Changing a minibinder against a Lactobacillus flavodoxin-like protein

The target is a flavodoxin-like domain-containing protein from Lactobacillus.

Target sequence: MKGEKMKVLITYYSWSGNTKRLADEIAREIPANTEIEIKVPAGTFSEDMYGTFDISKKQIAENNYPEINKMDFDPNDYDLILVGSPVWGGKPATPIYTFLNQIQDFKGEVASFYTDAGTAGDYANVFKKWAKDLNVVKVFNRVSDVSDLIRK

Starting binder sequence: NLSAKEYIKLIDKNVMKLFRTEEKKYALKALNAVEKLLETKEPISKLDYKRIKIFLEVAYEDYKHAPEGKLIKRLIKELEKLYG

The two are predicted to dock like this:
């Protein structure tokens, strides 16, 4: 009983590497963590950022979210799943929708972290909407906000 | 004063830096360059129009609850009026 640590899965999608860097910083603050990148099949997005945003907008408008690569983990191994994303047009990147849909049976806590350029638009509300019945307990963008998630 | 082509290069440079660094200053520099481009009233290519519109629409959704949202909305309207 005493000495057991909360088991945390840190997942993230990163296009430019910024979200990966934040995930790595968060991982350093969590003693018992597993870190897994959400990846997409080659060709899902463009090498060009304008093309990538055009694709993302179309995915959302057509309700046709992208596939993600197979991830080798069992949600039941974790108490908390962190889901990291850049902010794309005031929303999480579209691979996040697909990931959240794949873990809908998870009963533990979910939190999202994001990287942004000073504002996040509707990110928190959209993430919670995409999460459906998942127990979303926090949406944050600073490493300092991690401590209250793991101290109980 | 810069030509439309030169402002477009400045827009592209700052948009690229914005998405690589996520620093607000590059968003502001890109928006300022869009405003100056529009003041030139010079013709631009269909590709450049599309790219600038994508940037402004994405930036609007990012900043719509911040003071910059009003500026971006105005720039979208001006872009469409001039080149749409």
């Amino acid at each position: 009983m005493k000495g057991e640590k909360m088991k945390v899965l840190i997942t993230y999608y990163s296009w430019s590497g910024n979200t990966k860097r934040l995930a790595d910083e968060i991982a350093r603050e969590i003693p018992a963590n597993t870190e897994i990148e959400i990846k997409v099949p080659a060709g899902t997005f463009s090498e060009d950022m304008y093309g990538t945003f055009d694709i993302s907008k179309k995915q959302i408008a057509e309700n046709n979210y992208p596939e993600i690569n197979k991830m080798d983990f069992d949600p039941n191994d974790y108490d908390l799943i962190l889901v990291g994303s850049p902010v794309w047009g005031g929303k999480p990147a579209t691979p996040i929708y697909t990931f959240l849909n794949q873990i809908q049976d998870f009963k533990g806590e979910v939190a999202s972290f994001y990287t942004d350029a000073g504002t996040a638009g509707d990110y928190a509300n959209v993430f919670k909407k995409w999460a459906k019945d998942l127990n979303v307990v926090k949406v944050f963008n600073r490493v300092s906000d991690v401590s209250d998630l793991i101290r109980k | 004063n810069l030509s439309a082509k030169e402002y477009i290069k400045l827009i592209d440079k700052n948009v690229m830096k914005l998405f690589r660094t996520e620093e607000k200053k590059y968003a502001l520099k890109a928006l300022n360059a869009v405003e100056k481009l529009l003041e030139t009233k010079e013709p631009i290519s269909k590709l450049d129009y599309k790219r600038i519109k994508i940037f402004l629409e994405v930036a609007y959704e990012d900043y719509k609850h911040a003071p910059e949202g009003k500026l971006i909305k105005r720039l979208i309207k001006e872009l469409e009026k001039l080149y749409g």

All structures and effects on binding described here come from computation rather than measurement.

The first mutant is K24F, and predicted binding holds steady against the starting design, which serves as the baseline. In the binder's second helix, Lys24 only grazes target Ala117, and phenylalanine does the same. Neither side chain seems engaged enough for its chemistry to matter, so Lys24 stays.

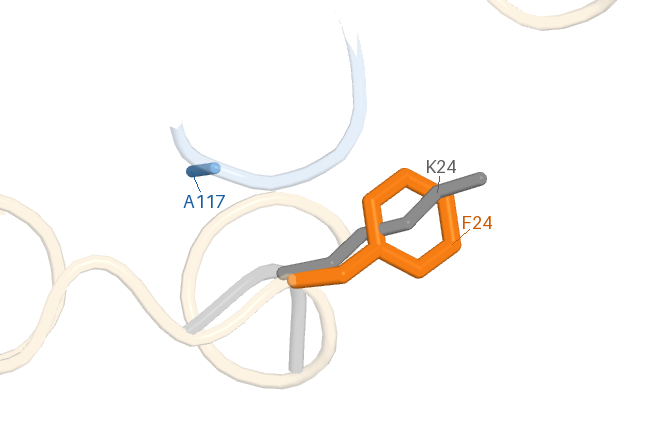
The K24F change near target Ala117, with the old side chain in gray, the new one in orange and the target in blue. These views use one predicted model apiece and draw its polar contacts as dashes; the text goes by what most predictions agree on, which may be fewer bonds.

In terms of predicted binding, the K64N mutant is severely impaired. Lys64, in a binder loop, forms a salt bridge with target Asp122, whereas asparagine cannot be placed reliably in the model. A shorter, neutral side chain presumably cannot replace that charge pairing, and the change is dropped.

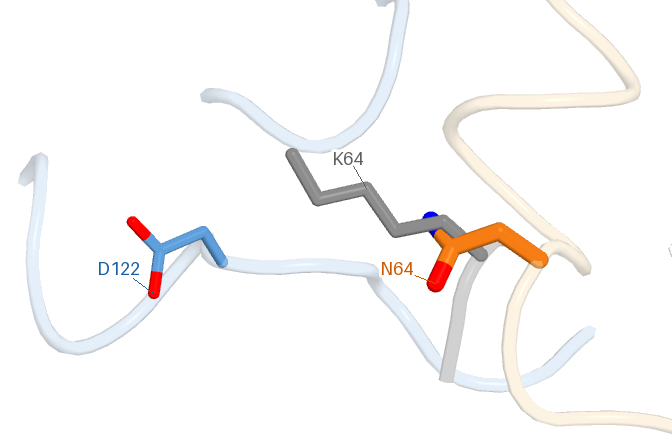
The K64N change, shown with target Asp122.

The M16Q mutant is classed as affinity-enhancing in the prediction. Met16, in the binder's first helix, only brushes target Met49, and glutamine makes no lasting contact with the target. A polar side chain may suit the surroundings better, but the contacts do not explain the gain. M16Q joins the baseline.

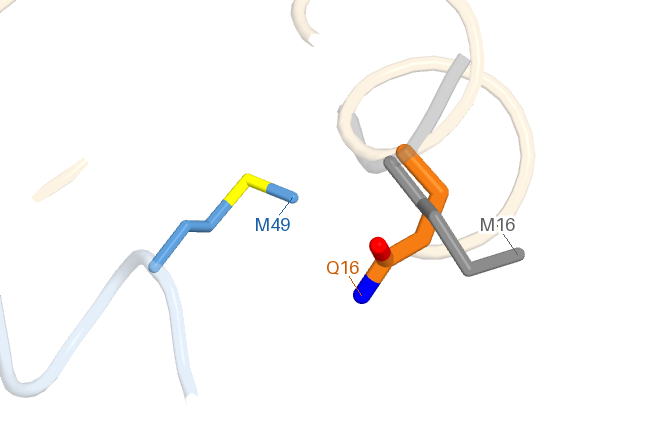
The M16Q change, shown with target Met49.

D62T is expected to destabilize the complex greatly. Asp62, in the binder's third helix, rests against target Gly89 and hydrogen-bonds to the backbone of target Gly89 and Gly90, while its own backbone bonds to target Thr119 and Gly121. Threonine keeps only the Gly90 bond, and binder His65 loses its hold on target Gly121 and Asp122. New salt bridges from binder Arg51 and Glu61 to target Asp48 and Lys91, respectively, apparently cannot compensate. The baseline is kept.

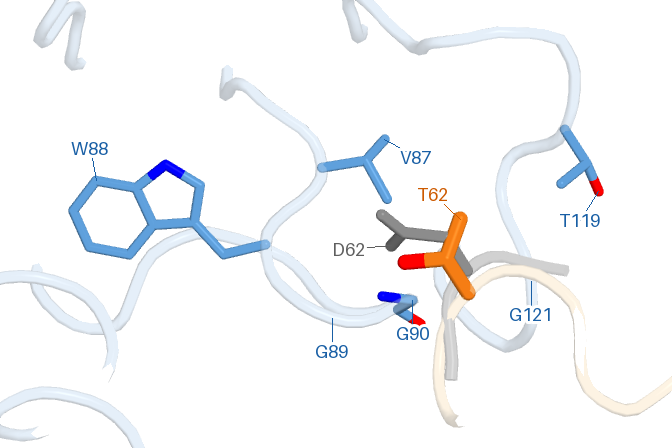
The D62T change among target residues including Gly89, Gly90, Thr119 and Gly121.

According to the prediction, the V15I mutant binds the target worse than the baseline. Val15, in the binder's first helix, lies against target Tyr50. Isoleucine reaches target Met49 as well, and binder Phe19 gains a contact with target Trp15. More contact need not mean a better fit, and the extra bulk may crowd this spot. The change is set aside.

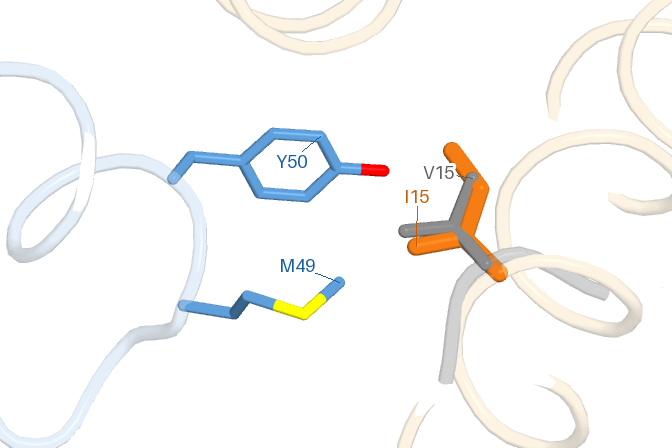
The V15I change, shown with target Met49 and Tyr50.

With H65D, predicted binding deteriorates relative to the baseline. The binder's loop residue His65 sits against target Gly121 and hydrogen-bonds to target Asp122. Aspartate keeps neither contact, and its negative charge is probably unwelcome near Asp122. Although binder Ile54 gains packing against target Phe53, the mutant is not retained.

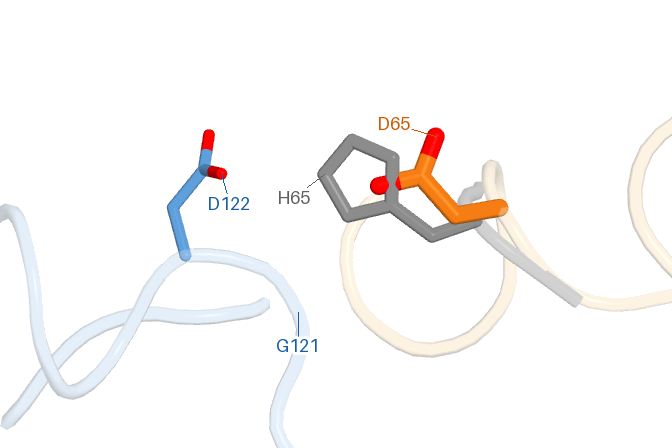
The H65D change, shown with target Gly121 and Asp122.

As modelled, the D12H/I54L/D62T/H65Y mutant has improved binding. In the binder's first helix, His12 keeps the hydrogen bond that aspartate made to target Tyr50 and adds packing against it. In the third helix, Leu54 meets target Tyr50 and Asp54 just as isoleucine did. Binder Tyr65 preserves the histidine's contacts and also leans on target Asp122. Binder Thr62 still bonds to target Gly90 and Gly121, gives up target Gly89, and trades a hydrogen bond to target Thr119 for packing. Elsewhere, binder Glu22 loses touch with target Ala117.

All four changes enter the baseline, and none can be credited individually. D62T alone was strongly unfavorable, so its companions either outweigh its cost or alter how threonine fits.

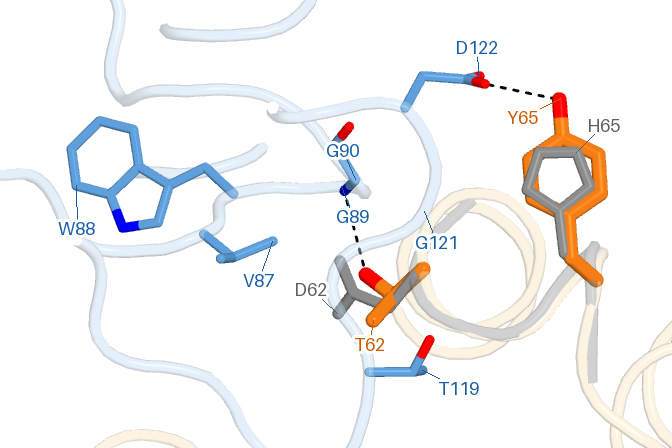
The D62T and H65Y changes among target residues including Gly89, Gly90, Thr119, Gly121 and Asp122.

The prediction classifies V15A as affinity-enhancing. Binder Val15 packs against target Met49 and Tyr50 in the current baseline, while alanine scarcely reaches either. Hydrogen bonds appear elsewhere: binder Gln16 to the backbone of target Met49, the backbone of binder Arg20 to target Ser16, and binder Glu22 to target Asn18 in place of packing. Together with V15I, this suggests that a small side chain lets the first helix settle more favorably. V15A is carried forward.

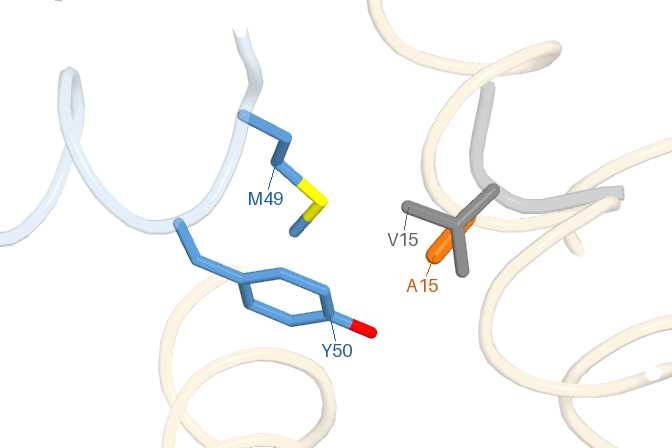
The V15A change, shown with target Met49 and Tyr50.

L38I is predicted to leave the stability of the complex essentially unchanged. At this position in the binder's second helix, neither leucine nor isoleucine has a persistent target contact. Binder Arg20 picks up contacts with target Trp15 and the backbone of target Glu47, with no evident benefit. Leu38 stays.

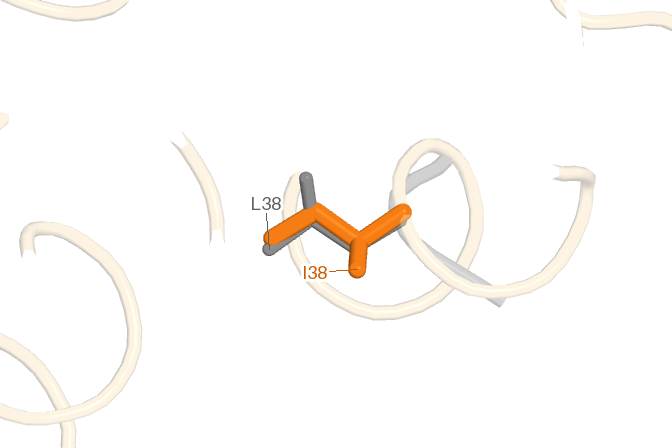
The L38I change, with no target residue near enough to be drawn.

The K64A mutant is computed to bind the target far worse than the baseline. Alanine removes the salt bridge from binder Lys64 to target Asp122 and offers no contact in return. Binder Glu61 pairs with target Lys57 and Lys91, while binder Glu57 loses its own bridge to that Lys57 and binder Thr62 comes off target Thr119. With both asparagine and alanine so costly, the lysine's charge pairing looks central, and Lys64 is kept.

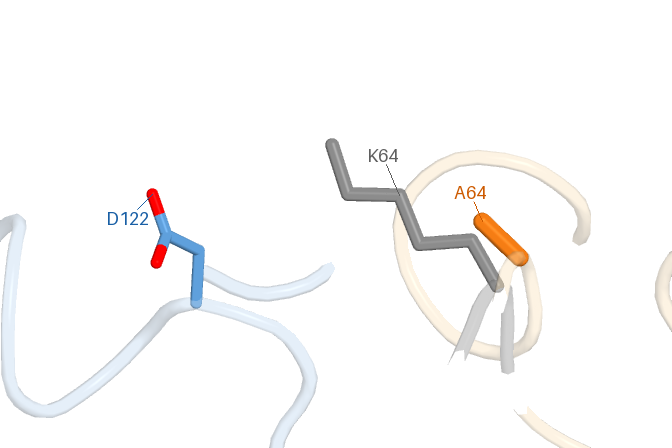
The K64A change, shown with target Asp122.

With A66L, predicted binding stays level with the baseline. Ala66, in a binder loop, hardly reaches target Thr119. Leucine packs against it, but binder Thr62 stops doing so, so one contact may simply replace another. The baseline keeps alanine.

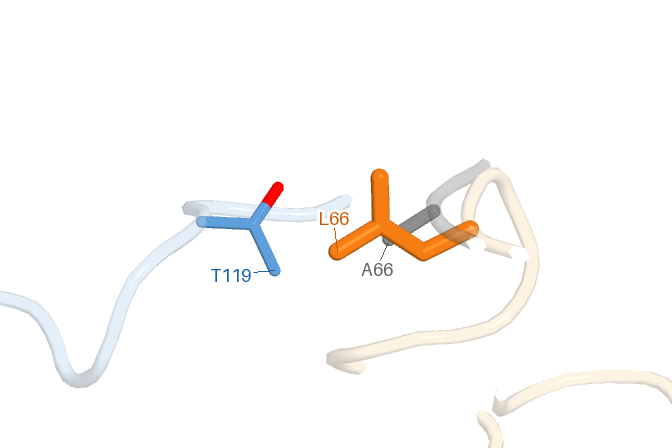
The A66L change, shown with target Thr119.

In terms of predicted binding, the F19M mutant is about unchanged. Phe19, in the binder's first helix, nestles among target Trp15, Asp48, Met49, Thr52, Phe53 and Trp88. Methionine lets go of Asp48 and Thr52 but keeps the hydrophobic partners, while binder Ala15 and Glu22 gain packing on target Met49 and Asn18, respectively. A flexible nonpolar chain seems able to stand in for the ring. With no clear gain, Phe19 remains.

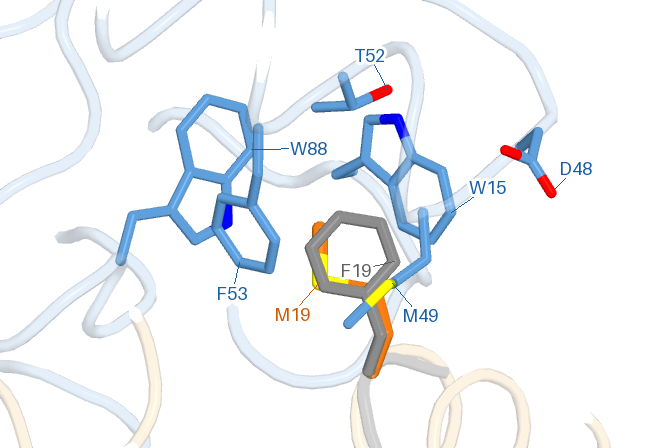
The F19M change among target Trp15, Asp48, Met49, Thr52, Phe53 and Trp88.

The E61W mutant is predicted to be affinity-reducing. Glu61, in the binder's third helix, touches target Gly89 and lies near the like charge of target Asp122. Tryptophan keeps the Gly89 contact and removes that apparent repulsion, and binder Arg20 gains contacts with target Trp15 and Glu47. These contacts do not account for the loss, though the large ring may fit poorly beside the target loop. Glu61 stays.

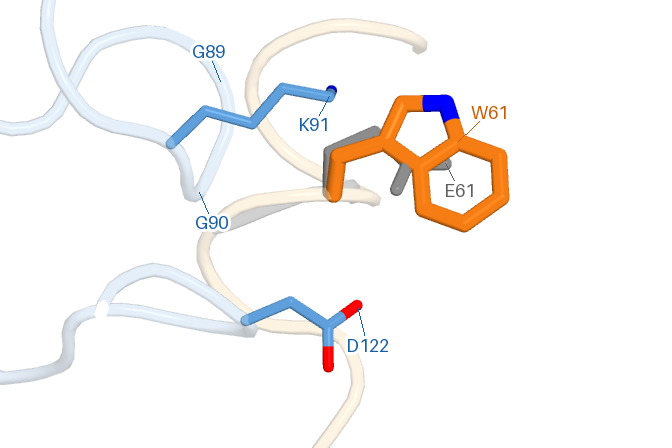
The E61W change, shown with target Gly89, Gly90, Lys91 and Asp122.

The computed effect of Y65K is to destabilize the complex. Binder Tyr65 lies against target Gly121 and Asp122 and hydrogen-bonds to the latter. Lysine exchanges all this for a salt bridge with Asp122. Since aspartate also did worse than histidine here, a ring that both packs and hydrogen-bonds seems more useful than a charge of either sign. Tyr65 is retained.

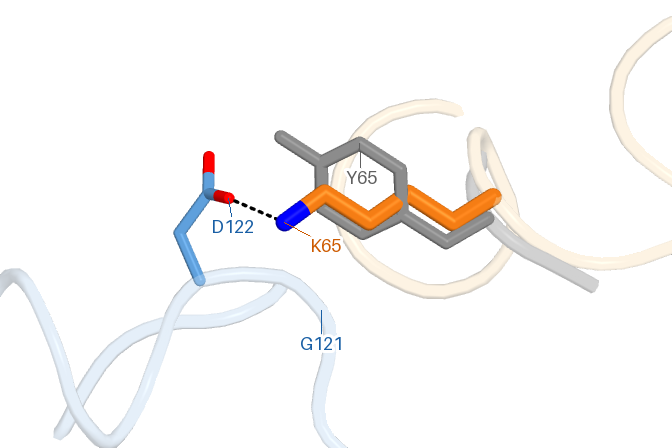
The Y65K change, shown with target Gly121 and Asp122.

According to the prediction, the Q16Y mutant binds less well than the baseline. Binder Gln16 now rests on target Asp48 and hydrogen-bonds to the backbone of target Met49. Tyrosine instead bonds to Asp48 and packs against target Met49 and Tyr50, while binder Phe19 and Phe55 lose contact with target Thr52 and Met49, respectively. The ring may win its contacts at its neighbors' expense. Gln16 stays.

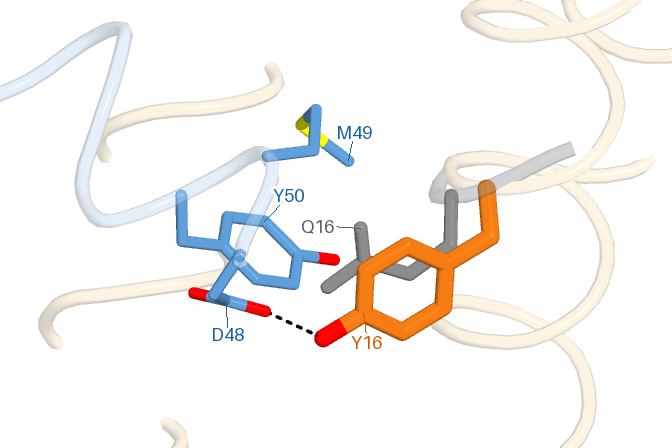
The Q16Y change, shown with target Asp48, Met49 and Tyr50.

With A15M/F55M/V58N/E61S, predicted binding deteriorates sharply. Binder Met15 packs against target Met49, which alanine only skimmed. In the binder's third helix, Met55 gives up the phenylalanine's contact with that Met49 and merely brushes target Tyr50. Binder Asn58 touches target Phe53 as valine did and adds a bond to the backbone of target Gly89, while binder Ser61 stays against Gly89 without the glutamate's charge.

Binder Gln16 and Glu22 also lose their hydrogen bonds to target Met49 and Asn18, and Glu22 no longer packs against target Thr115. Crowding at binder position 15 would fit the earlier mutants, but the blame cannot be assigned to any one change. None is adopted.

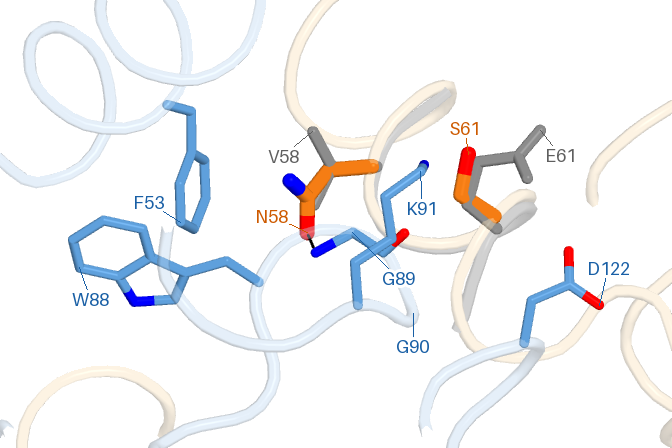
The E61S and V58N changes among target residues including Phe53, Gly89 and Asp122.

The A15S mutant is essentially unchanged in modelled binding. Where binder Ala15 only skims target Met49 and Tyr50, serine hydrogen-bonds to Tyr50, and binder Arg20 gains contact with target Trp15. The added bond brings no clear advantage, suggesting that small size matters more here than polarity. Ala15 stays.

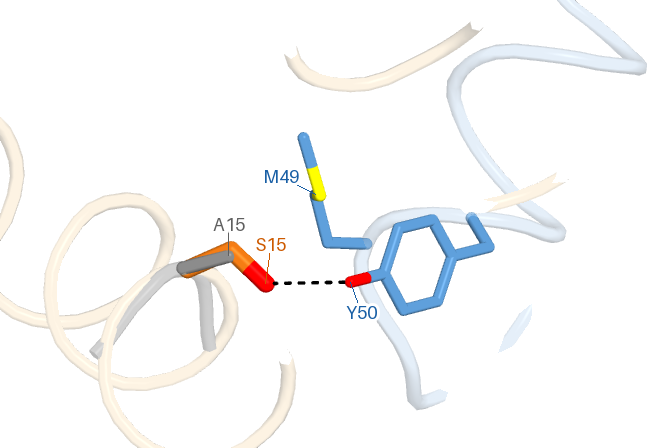
The A15S change, shown with target Met49 and Tyr50.

The best design overall is therefore D12H/V15A/M16Q/I54L/D62T/H65Y. It is predicted to bind far better than the starting design, and its interface is modelled with confidence.

Final binder sequence: NLSAKEYIKLIHKNAQKLFRTEEKKYALKALNAVEKLLETKEPISKLDYKRIKLFLEVAYETYKYAPEGKLIKRLIKELEKLYG

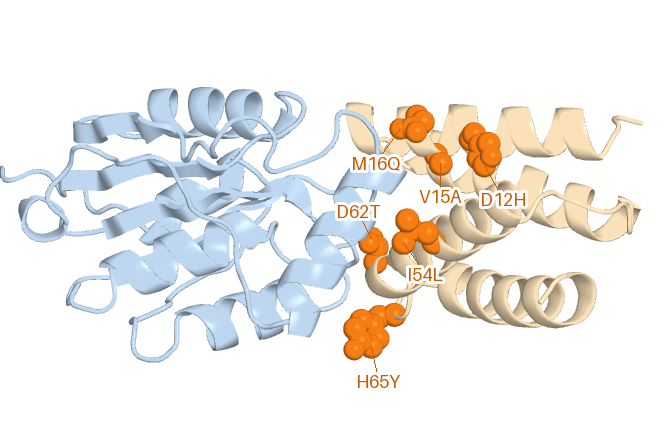
The whole final complex, with the target in pale blue, the binder in pale orange and the side chains that differ from the start as orange spheres.

The predictions favor a binder that engages this target through its first and third helices and the loops that follow them. On the first helix, position 19 suits a sizable hydrophobic side chain, phenylalanine or methionine, against target Trp15, Met49, Phe53 and Trp88. Binder position 15 does best small, as alanine or serine, and position 16 favors glutamine, which can reach the backbone of target Met49. In the final model, binder His12, Arg51, Leu54, Phe55 and Val58 cover the patch formed by target Met49, Tyr50 and Phe53. Binder Glu22 bonds to target Asn18 and Thr115, and binder Glu57 pairs with target Lys57. The separate contributions of these supporting residues are untested.

Around target Asp122, the predictions strongly favor lysine at binder position 64 for its salt bridge, alongside a hydrogen-bonding ring, tyrosine or histidine, at 65. Binder positions 62 and 63 hydrogen-bond to the backbone of the target's loops, with threonine at 62 supported only in combination with its companion changes. The changes to avoid are removing the charge of binder Lys64, replacing the ring at 65 with aspartate or lysine, adding bulk at 15, and placing large aromatic side chains at 16 or 61, even where the model shows new contacts.